# Mutating a minibinder against ATP synthase subunit delta

The target is the delta subunit of the F0F1 ATP synthase from Oceanobacillus, and the binder is a 94-residue miniprotein.

Target sequence: MSNVVVAKRYADALFSLAAEQQKLEQFVADFKIVQPVFQNDKKLAKFLTHPKIDNAKKKQLVIEAFQGIDQTILNTLQLLVDRHRTTIIPTIIDEFISLVNDAKGVADATVYSTRKLSDEEKNHLERSFAVRLGKSAVQLNNIVDPSVLGGMKIRVGNTIYDGTVKGKLDRISRSIVSANK

Starting design: MSKKEKKEKIIKKIKKILKRLKKKEKEKFKELKKNGGIDDIDAFSDKDYKKLFKMLNEFSKNGSLDDATLADLRNAILEQRIELLEAEAELEEQ

This is the structural model for those sequences.
């Protein structure tokens, strides 16, 4: 069974428990504390797989390090130690956050702009695109790309939204070049 | 005090506590080697590390530190805690 399939099953279970307890936002906040520790620090990952350290000490470190997060999350991390699956923790967290965003009707989007957008500009685009997409909200991540003619484009999944005629022309030009290979 | 100065003061405080714990741990290992490896729970107080992680949780809840800073501090505390736990495991095998 692939690590992605296993991670999805843990995320589905956590989502169901958090939804029943009306704690979806709390779990998201707690996972944002946990996620960078497992993504950025290879020493913790190595310690949790260390052959000479018993699982009780590994689990005790997890409990110590993440005091204040929800007990269901702590229990799941401890179970992953027992099952030797700590390497999939970042994937579990990504899948869980995706499930919460889907349930809230929140779309993730990337805006490419020639200069960094102010918070006010970003909030305006989020509200405008939420209405356009029929979603409750849109979360925009701004990436500066000086090559964006016409000022900006917005990507949601595989769909690109371009607010200018120049952006439409650039898409047509790219399509023509690819077809003439 | 600026937000940057408050952040630097907290980081300095936590690093000072970590330095003090490392000195205490060195003293415990010297005593254990002299006494033939007898564990002394007072010299290896898990409560000190629990207090440090609790402080980070409180700073997170009250917004005193941004998420990136909290992650960096948590990793620094974890590195030293892991070194201690690995050293304890090695001593117990002797």
């Amino acid at each position: 069974m692939s690590n992605v399939v296993v991670a999805k099953r843990y995320a589905d279970a956590l989502f169901s428990l958090a939804a029943e307890q009306q704690k979806l936002e709390q779990f998201v906040a707690d996972f944002k504390i946990v996620q960078p520790v497992f993504q950025n620090d290879k020493k913790l990952a190595k310690f949790l797989t260390h052959p000479k350290i018993d699982n009780a000490k590994k689990k005790q470190l997890v409990i110590e390090a993440f005091q204040g997060i929800d007990q269901t999350i702590l229990n799941t991390l401890q179970l992953l130690v027992d099952r030797h699956r700590t390497t999939i923790i970042p994937t579990i967290i990504d899948e869980f956050i995706s499930l919460v965003n889907d349930a809230k009707g929140v779309a993730d989007a990337t805006v490419y702009s020639t200069r960094k957008l102010s918070d006010e500009e970003k909030n305006h685009l989020e509200r405008s695109f939420a209405v356009r997409l029929g979603k409750s909200a849109v979360q925009l991540n701004n990436i500066v790309d000086p090559s964006v003619l016409g000022g900006m484009k917005i990507r949601v999944g595989n769909t690109i939204y371009d607010g200018t005629v120049k952006g439409k022309l650039d898409r047509i030009s790219r399509s023509i070049v690819s077809a003439n290979k | 005090m600026s937000k940057k100065e408050k952040k630097e003061k907290i980081i300095k405080k936590i690093k000072k506590i970590l330095k003090r714990l490392k000195k205490k741990e060195k003293e415990k290992f010297k005593e254990l080697k002299k006494n033939g490896g007898i564990d002394d729970i007072d010299a290896f107080s898990d409560k000190d590390y629990k207090k440090l992680f609790k402080m980070l949780n409180e700073f997170s809840k009250n917004g005193s530190l941004d998420d990136a800073t909290l992650a960096d501090l948590r990793n620094a505390i974890l590195e030293q805690r892991i070194e201690l736990l690995e050293a304890e495991a090695e001593l117990e095998e002797q």

The binder meets a mostly helical face of the target with its second and third helices. From helix 3, Leu78, Ile82 and Leu85 cover a hydrophobic patch formed by the target's Leu44, Phe47, Leu61 and Ala65. From helix 2, Phe53 rests against the target's Glu64 and Ala65. Salt bridges surround these contacts.

All structures and binding effects here are computed, not measured. Each variant is compared with the baseline, the best design up to that point.

## R81K

True or false: R81K costs the binder some binding? False, it is predicted to gain. On helix 3, lysine keeps arginine's contact with the target's Leu61 and its salt bridge to Glu64. Elsewhere, the binder's Glu83 gains a bridge to target Lys43, while its Leu85 loses Leu61 and its Glu92 loses Lys57. These exchanges don't clearly explain the gain. R81K joins the baseline.

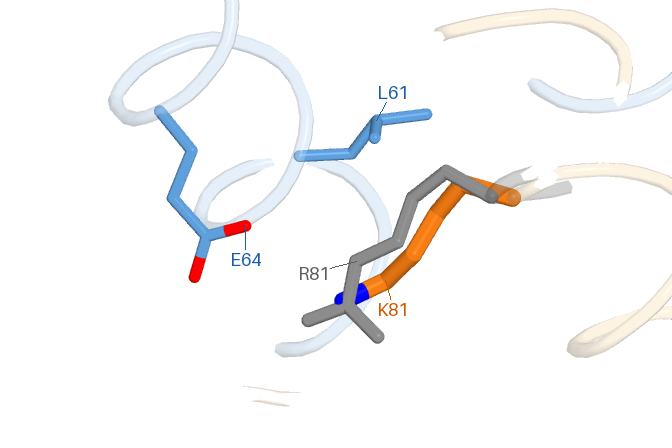
R81K beside Leu61 and Glu64, with the old side chain in gray, the new in orange and target residues in blue. Only one of the repeated predictions is pictured each time, with dashes for its possible hydrogen bonds; some don't hold up in repeat predictions, and the text doesn't count them.

## I82M

What should we expect from I82M? Predicted binding is about the same. Isoleucine sits mid-patch against the target's Leu44, Phe47 and Leu61, and methionine keeps these while also reaching Lys43, though the binder's Glu83 loses its bridge there. Either hydrophobic side chain seems to serve, and the baseline keeps isoleucine.

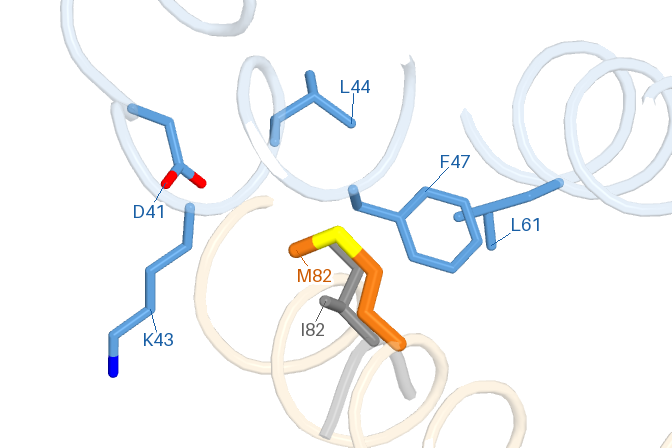
I82M among the target's Lys43, Leu44, Phe47 and Leu61.

## E86R

Is E86R a gain, a loss or a wash? A predicted loss. The glutamate, further along helix 3, only grazes the target's Phe47, His50 and Ile53, and arginine just brushes Phe47 and Ile53. Such faint contacts offer little explanation, and the mutation is dropped.

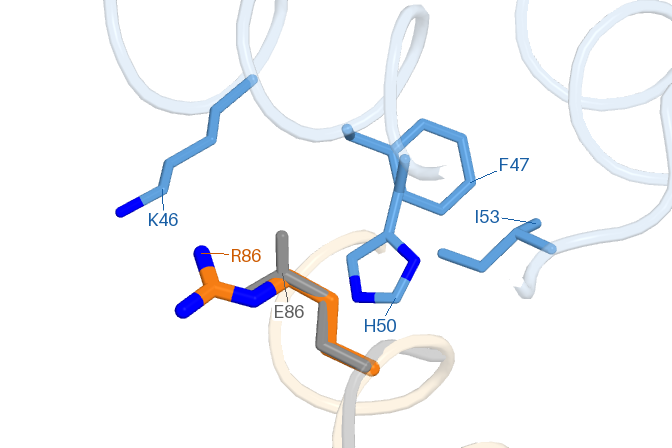
E86R near the target's Phe47, His50 and Ile53.

## E86F

Does E86F help, hinder or neither? It hinders, according to the prediction. The ring turns glutamate's glancing contacts with target Phe47, His50 and Ile53 into close ones, and the salt bridge to target Lys57 passes from the binder's Glu88 to Glu92. More contact does not make a better design here, so Glu86 stays.

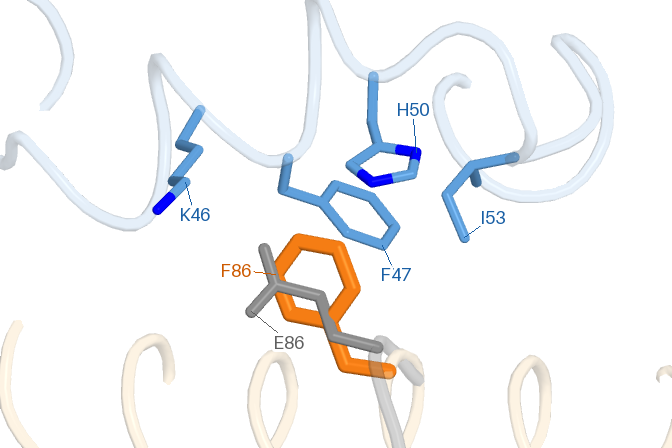
E86F with the target's Phe47, His50 and Ile53.

## D40E, E88D, A89P and E93M

Can we order D40E, E88D, A89P and E93M together without risking binding? No, it is expected to drop. The binder's loop residue Asp40 and helix 3 residue Glu88 both lose salt bridges to target Lys57, and Met93 cannot replace glutamate's bridge to Lys52. Pro89 loses alanine's light contacts and may distort helix 3. Any of these could contribute, and none is kept.

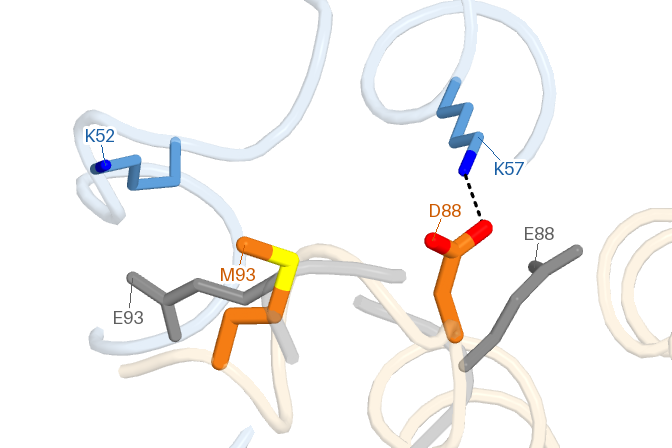
E88D and E93M with the target's Lys52 and Lys57.

## D42L, K54D, L78P and A89S

Does combining D42L, K54D, L78P and A89S damage binding? It does, severely, in the prediction, and no reliable bound arrangement emerges. In the baseline, the binder's Asp42 pairs with target Lys57 and its Leu78 covers Leu61 and Ala65, while positions 54 and 89 make only faint contact. A proline within helix 3 is a plausible culprit, but this discarded variant cannot isolate it.

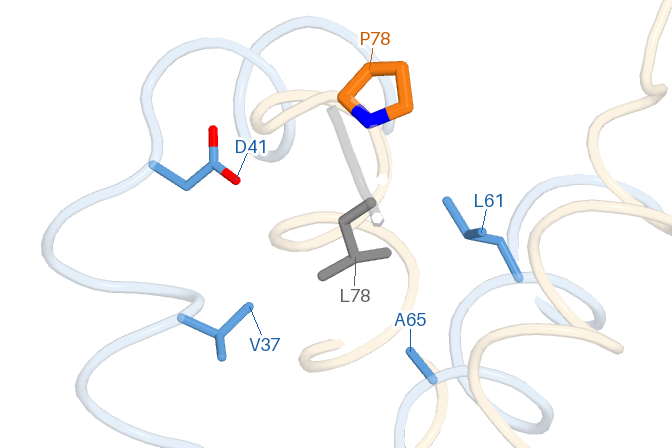
L78P laid onto the earlier design's pose, near the target's Val37, Leu61 and Ala65.

## F53L

Is it true that F53L gives up binding? Yes, the predicted loss is large. Leucine still meets the target's Glu64 and Ala65 from helix 2, and the binder even gains a hydrogen bond and a salt bridge elsewhere. The contacts don't account for the result, though the broad aromatic ring may fit in a way leucine cannot. Phe53 stays.

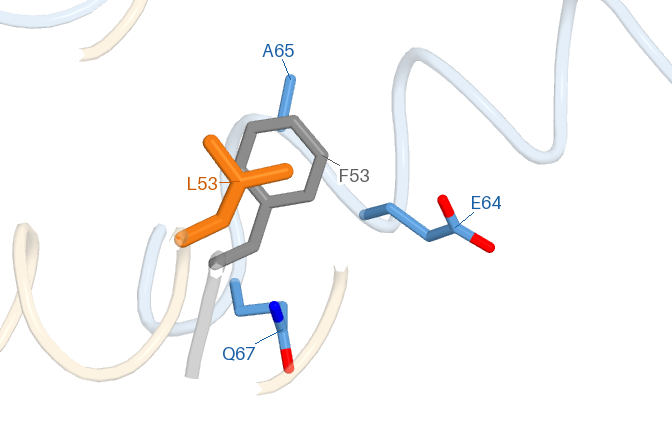
F53L beside the target's Glu64, Ala65 and Gln67.

## F53R, E79L, L85M and E86A

How should F53R, E79L, L85M and E86A fare together? Predicted binding is far worse, with no dependable placement on the target. The variant replaces the Phe53 ring with a charge and alters the helix 3 residues facing target Asp41, Lys43 and Phe47. F53L makes position 53 a suspect, but the blame cannot be assigned. The set is rejected.

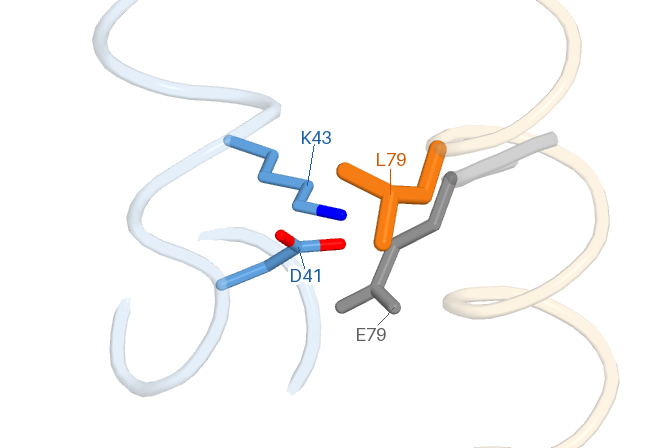
E79L laid onto the earlier design's pose, beside the target's Asp41 and Lys43.

## E86A

What about E86A alone: gain, loss or wash? A large predicted loss, leaving the binder's position uncertain. Glutamate's light touch on target Phe47, His50 and Ile53 doesn't explain so big an effect. This mutation could by itself account for the previous variant's result, and it is not kept.

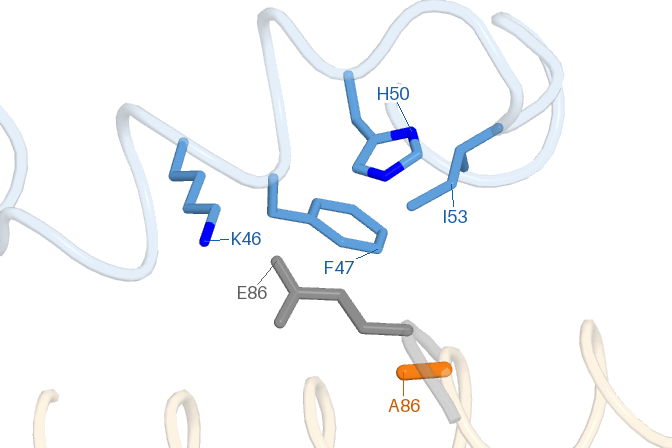
E86A near the target's Phe47, His50 and Ile53.

## F53M

What is the verdict on F53M? A major hindrance in the prediction, with no trustworthy complex to inspect. Methionine is hydrophobic but flexible, and may be a poor substitute for a flat ring against the target's Glu64 and Ala65. As with leucine, hydrophobicity alone seems insufficient, so Phe53 remains.

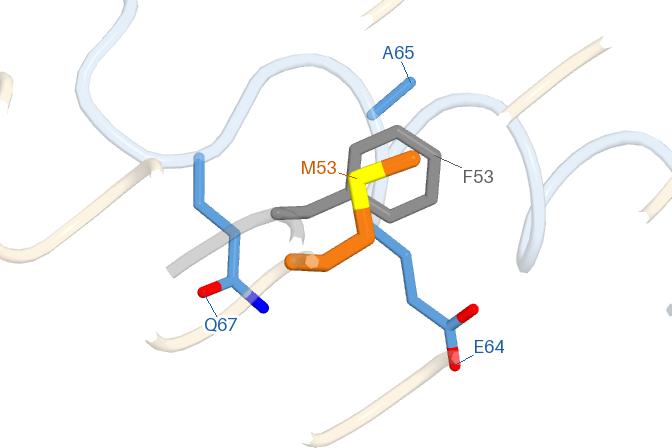
F53M with the target's Glu64, Ala65 and Gln67.

## R74F

Is R74F safe to order? No, predicted binding falls. On helix 3, arginine lies against the target's Val37 and Phe66 and hydrogen-bonds to the backbone of Ala65. Phenylalanine touches Ile33 and Val37 but cannot make that bond, and the binder's Leu78 loses Ala65 too. New contacts from helix 2 apparently don't compensate, so Arg74 stays.

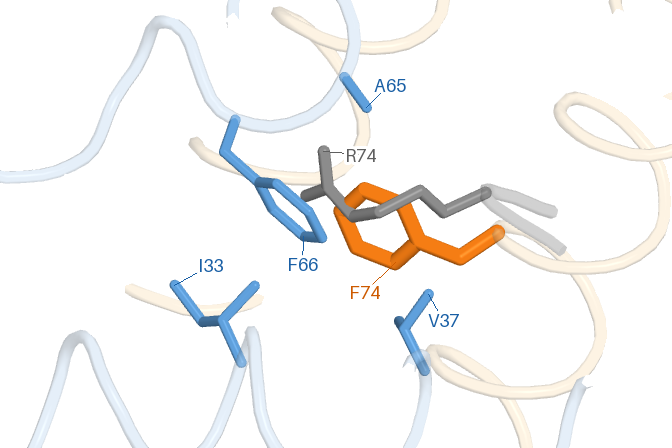
R74F among the target's Ile33, Val37, Ala65 and Phe66.

## E86I

Does E86I harm binding? It does, as modelled. Isoleucine sits more closely against target His50 than glutamate does, but the binder's Leu78 loses Ala65 and its Glu88 loses the bridge to Lys57. Glu86 stays, having outperformed charged, aromatic, small and branched replacements for reasons its own contacts leave unclear.

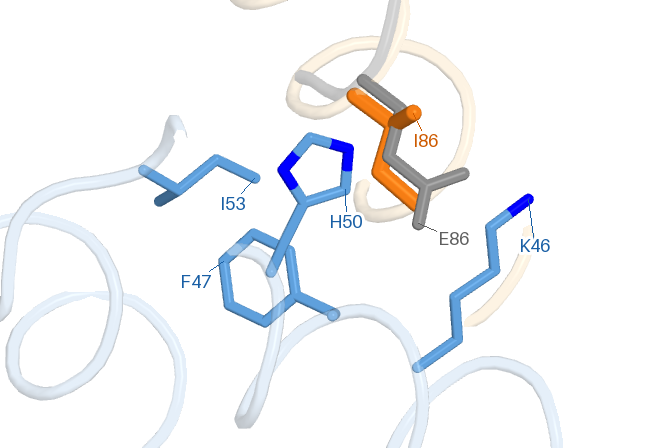
E86I beside the target's Phe47, His50 and Ile53.

## L78F

True or false: L78F weakens binding? True, and the predicted drop is steep, with no well-defined bound arrangement. Leucine fits against the target's Leu61 and Ala65, where a larger, rigid ring may simply lack room. The baseline keeps Leu78.

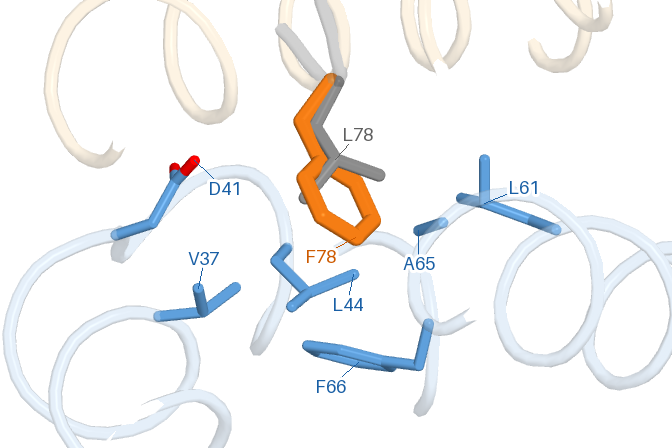
L78F among the target's Leu44, Leu61, Ala65 and Phe66.

## D46N, K50P, F53K and E86T

What is the outlook for D46N, K50P, F53K and E86T? Predicted binding is much poorer, and the binder cannot be placed reliably. On helix 2, Asp46 ordinarily hydrogen-bonds to target Gln60, while Lys50 and Phe53 lean on Glu64. The variant puts a proline into that helix and changes the sensitive positions 53 and 86, so several causes are possible. None of it carries forward.

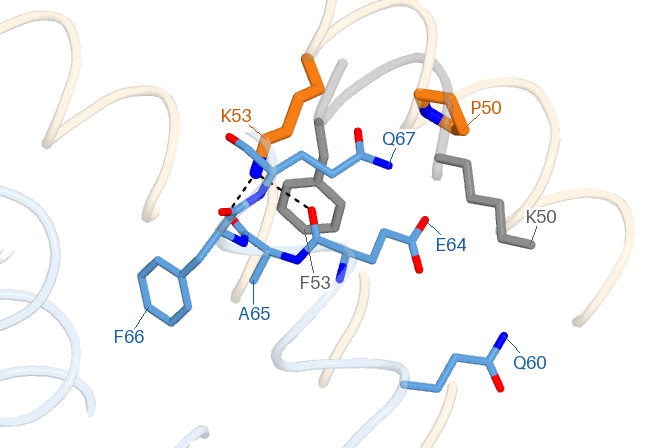
F53K and K50P near the target's Glu64, Ala65 and Gln67.

## D42E, N57S, D67R and E79S

Do D42E, N57S, D67R and E79S add up to a gain, a loss or a wash? A predicted gain. The binder's Ser79 hydrogen-bonds to target Lys43 and removes a negative charge next to Asp41. Its Ser57 bonds to the backbone of target Gln67, which asparagine only skimmed, and its Leu78 now reaches Leu44.

Less favorably, the binder's Glu42 gives up the salt bridge to target Lys57, and its Arg67 makes a new but like-charged contact with Lys32. Reduced repulsion and better hydrogen bonding may explain the gain, but no single mutation can be credited. All four enter the baseline.

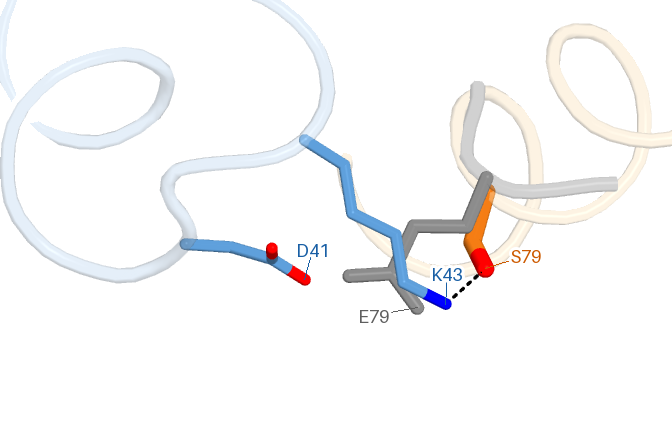
E79S beside the target's Asp41 and Lys43.

## R74Y

Is R74Y a help or a hindrance? A large predicted hindrance. Tyrosine keeps the target's Val37 and Phe66 and adds Ile33, but loses arginine's bond to the Ala65 backbone. The binder's Lys50, Ser57 and Leu78 also lose contacts, while other helix 2 residues gain some. Both aromatic replacements lose that bond and separate Leu78 from Ala65, suggesting that arginine helps seat the helix. Arg74 stays.

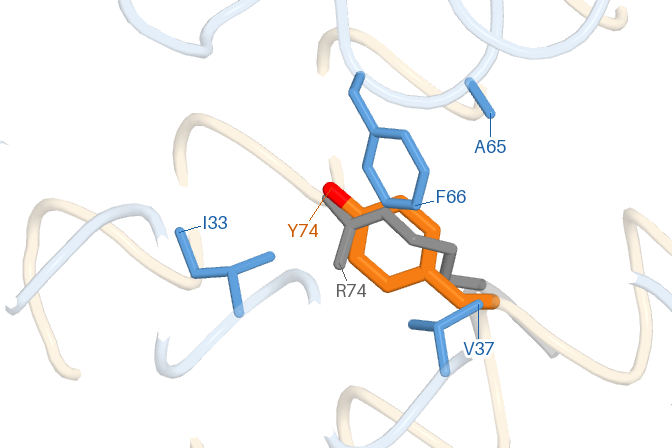
R74Y with the target's Ile33, Val37, Ala65 and Phe66.

## A71L

Can we order A71L without worrying? Yes, binding is expected to improve. Near the start of helix 3, alanine touches only the target's Pro36, whereas leucine covers Val37 as well. The binder's Arg74 lets go of Val37, and its Arg67 no longer rests on Lys32. Better coverage of this nonpolar surface probably explains the gain, and A71L joins the baseline.

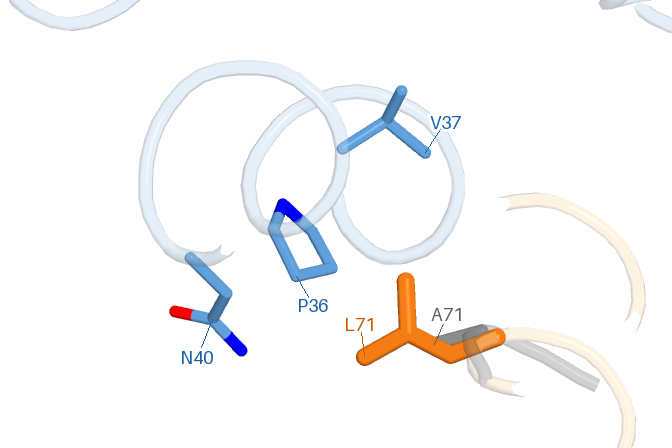
A71L beside the target's Pro36, Val37 and Asn40.

## L78A

Does L78A hurt binding? It does, and the predicted loss is large. Leucine contacts the target's Leu44, Leu61 and Ala65, while alanine holds none of them, probably leaving a gap. The binder's Ser79 also loses its close fit with Lys43. With both smaller and larger side chains faring badly, Leu78 stays.

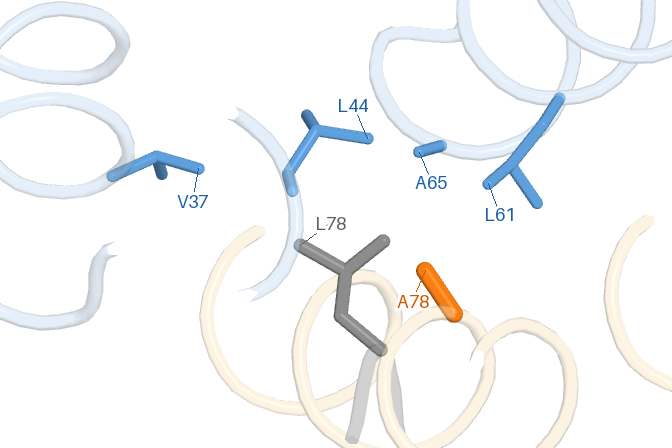
L78A with the target's Leu44, Leu61 and Ala65.

## What this target wants

The best design carries D42E, N57S, D67R, A71L, E79S and R81K. It is predicted to bind far better than the starting design, with a confidently modelled interface.

Final design: MSKKEKKEKIIKKIKKILKRLKKKEKEKFKELKKNGGIDDIEAFSDKDYKKLFKMLSEFSKNGSLDRATLLDLRNAILSQKIELLEAEAELEEQ

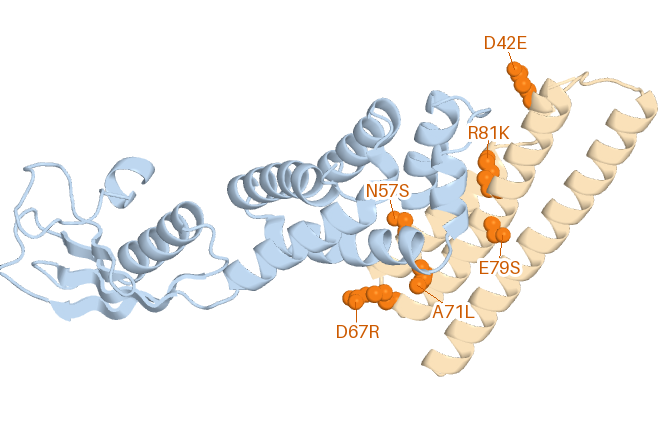
The final complex, with the target pale blue, the binder pale orange and side chains that differ from the start as orange spheres.

The predictions favor a well-fitted hydrophobic stripe along binder helix 3. That means leucine at 71 over the target's Pro36 and Val37, leucine at 78 against Leu44, Leu61 and Ala65, and isoleucine or methionine at 82, with Leu85 beside target Phe47. On helix 2, they favor phenylalanine at 53 over leucine or methionine.

Around that core, they favor arginine at binder position 74, bonded to the target's Ala65 backbone, and lysine at 81, paired with Glu64. Serines at 57 and 79 supply hydrogen bonds, though their support comes only from a combined variant. Glutamate is preferred at 86, and the binder's Glu92 and Glu93 complement the target's Lys57 and Lys52.

The predictions argue against resizing Leu78, putting aromatics at 74, or replacing Phe53 or Glu86. Every variant with a new helical proline also fares worse, although each carries other mutations. Extra contacts alone are a poor guide on this surface, where several variants add them and still lose predicted binding.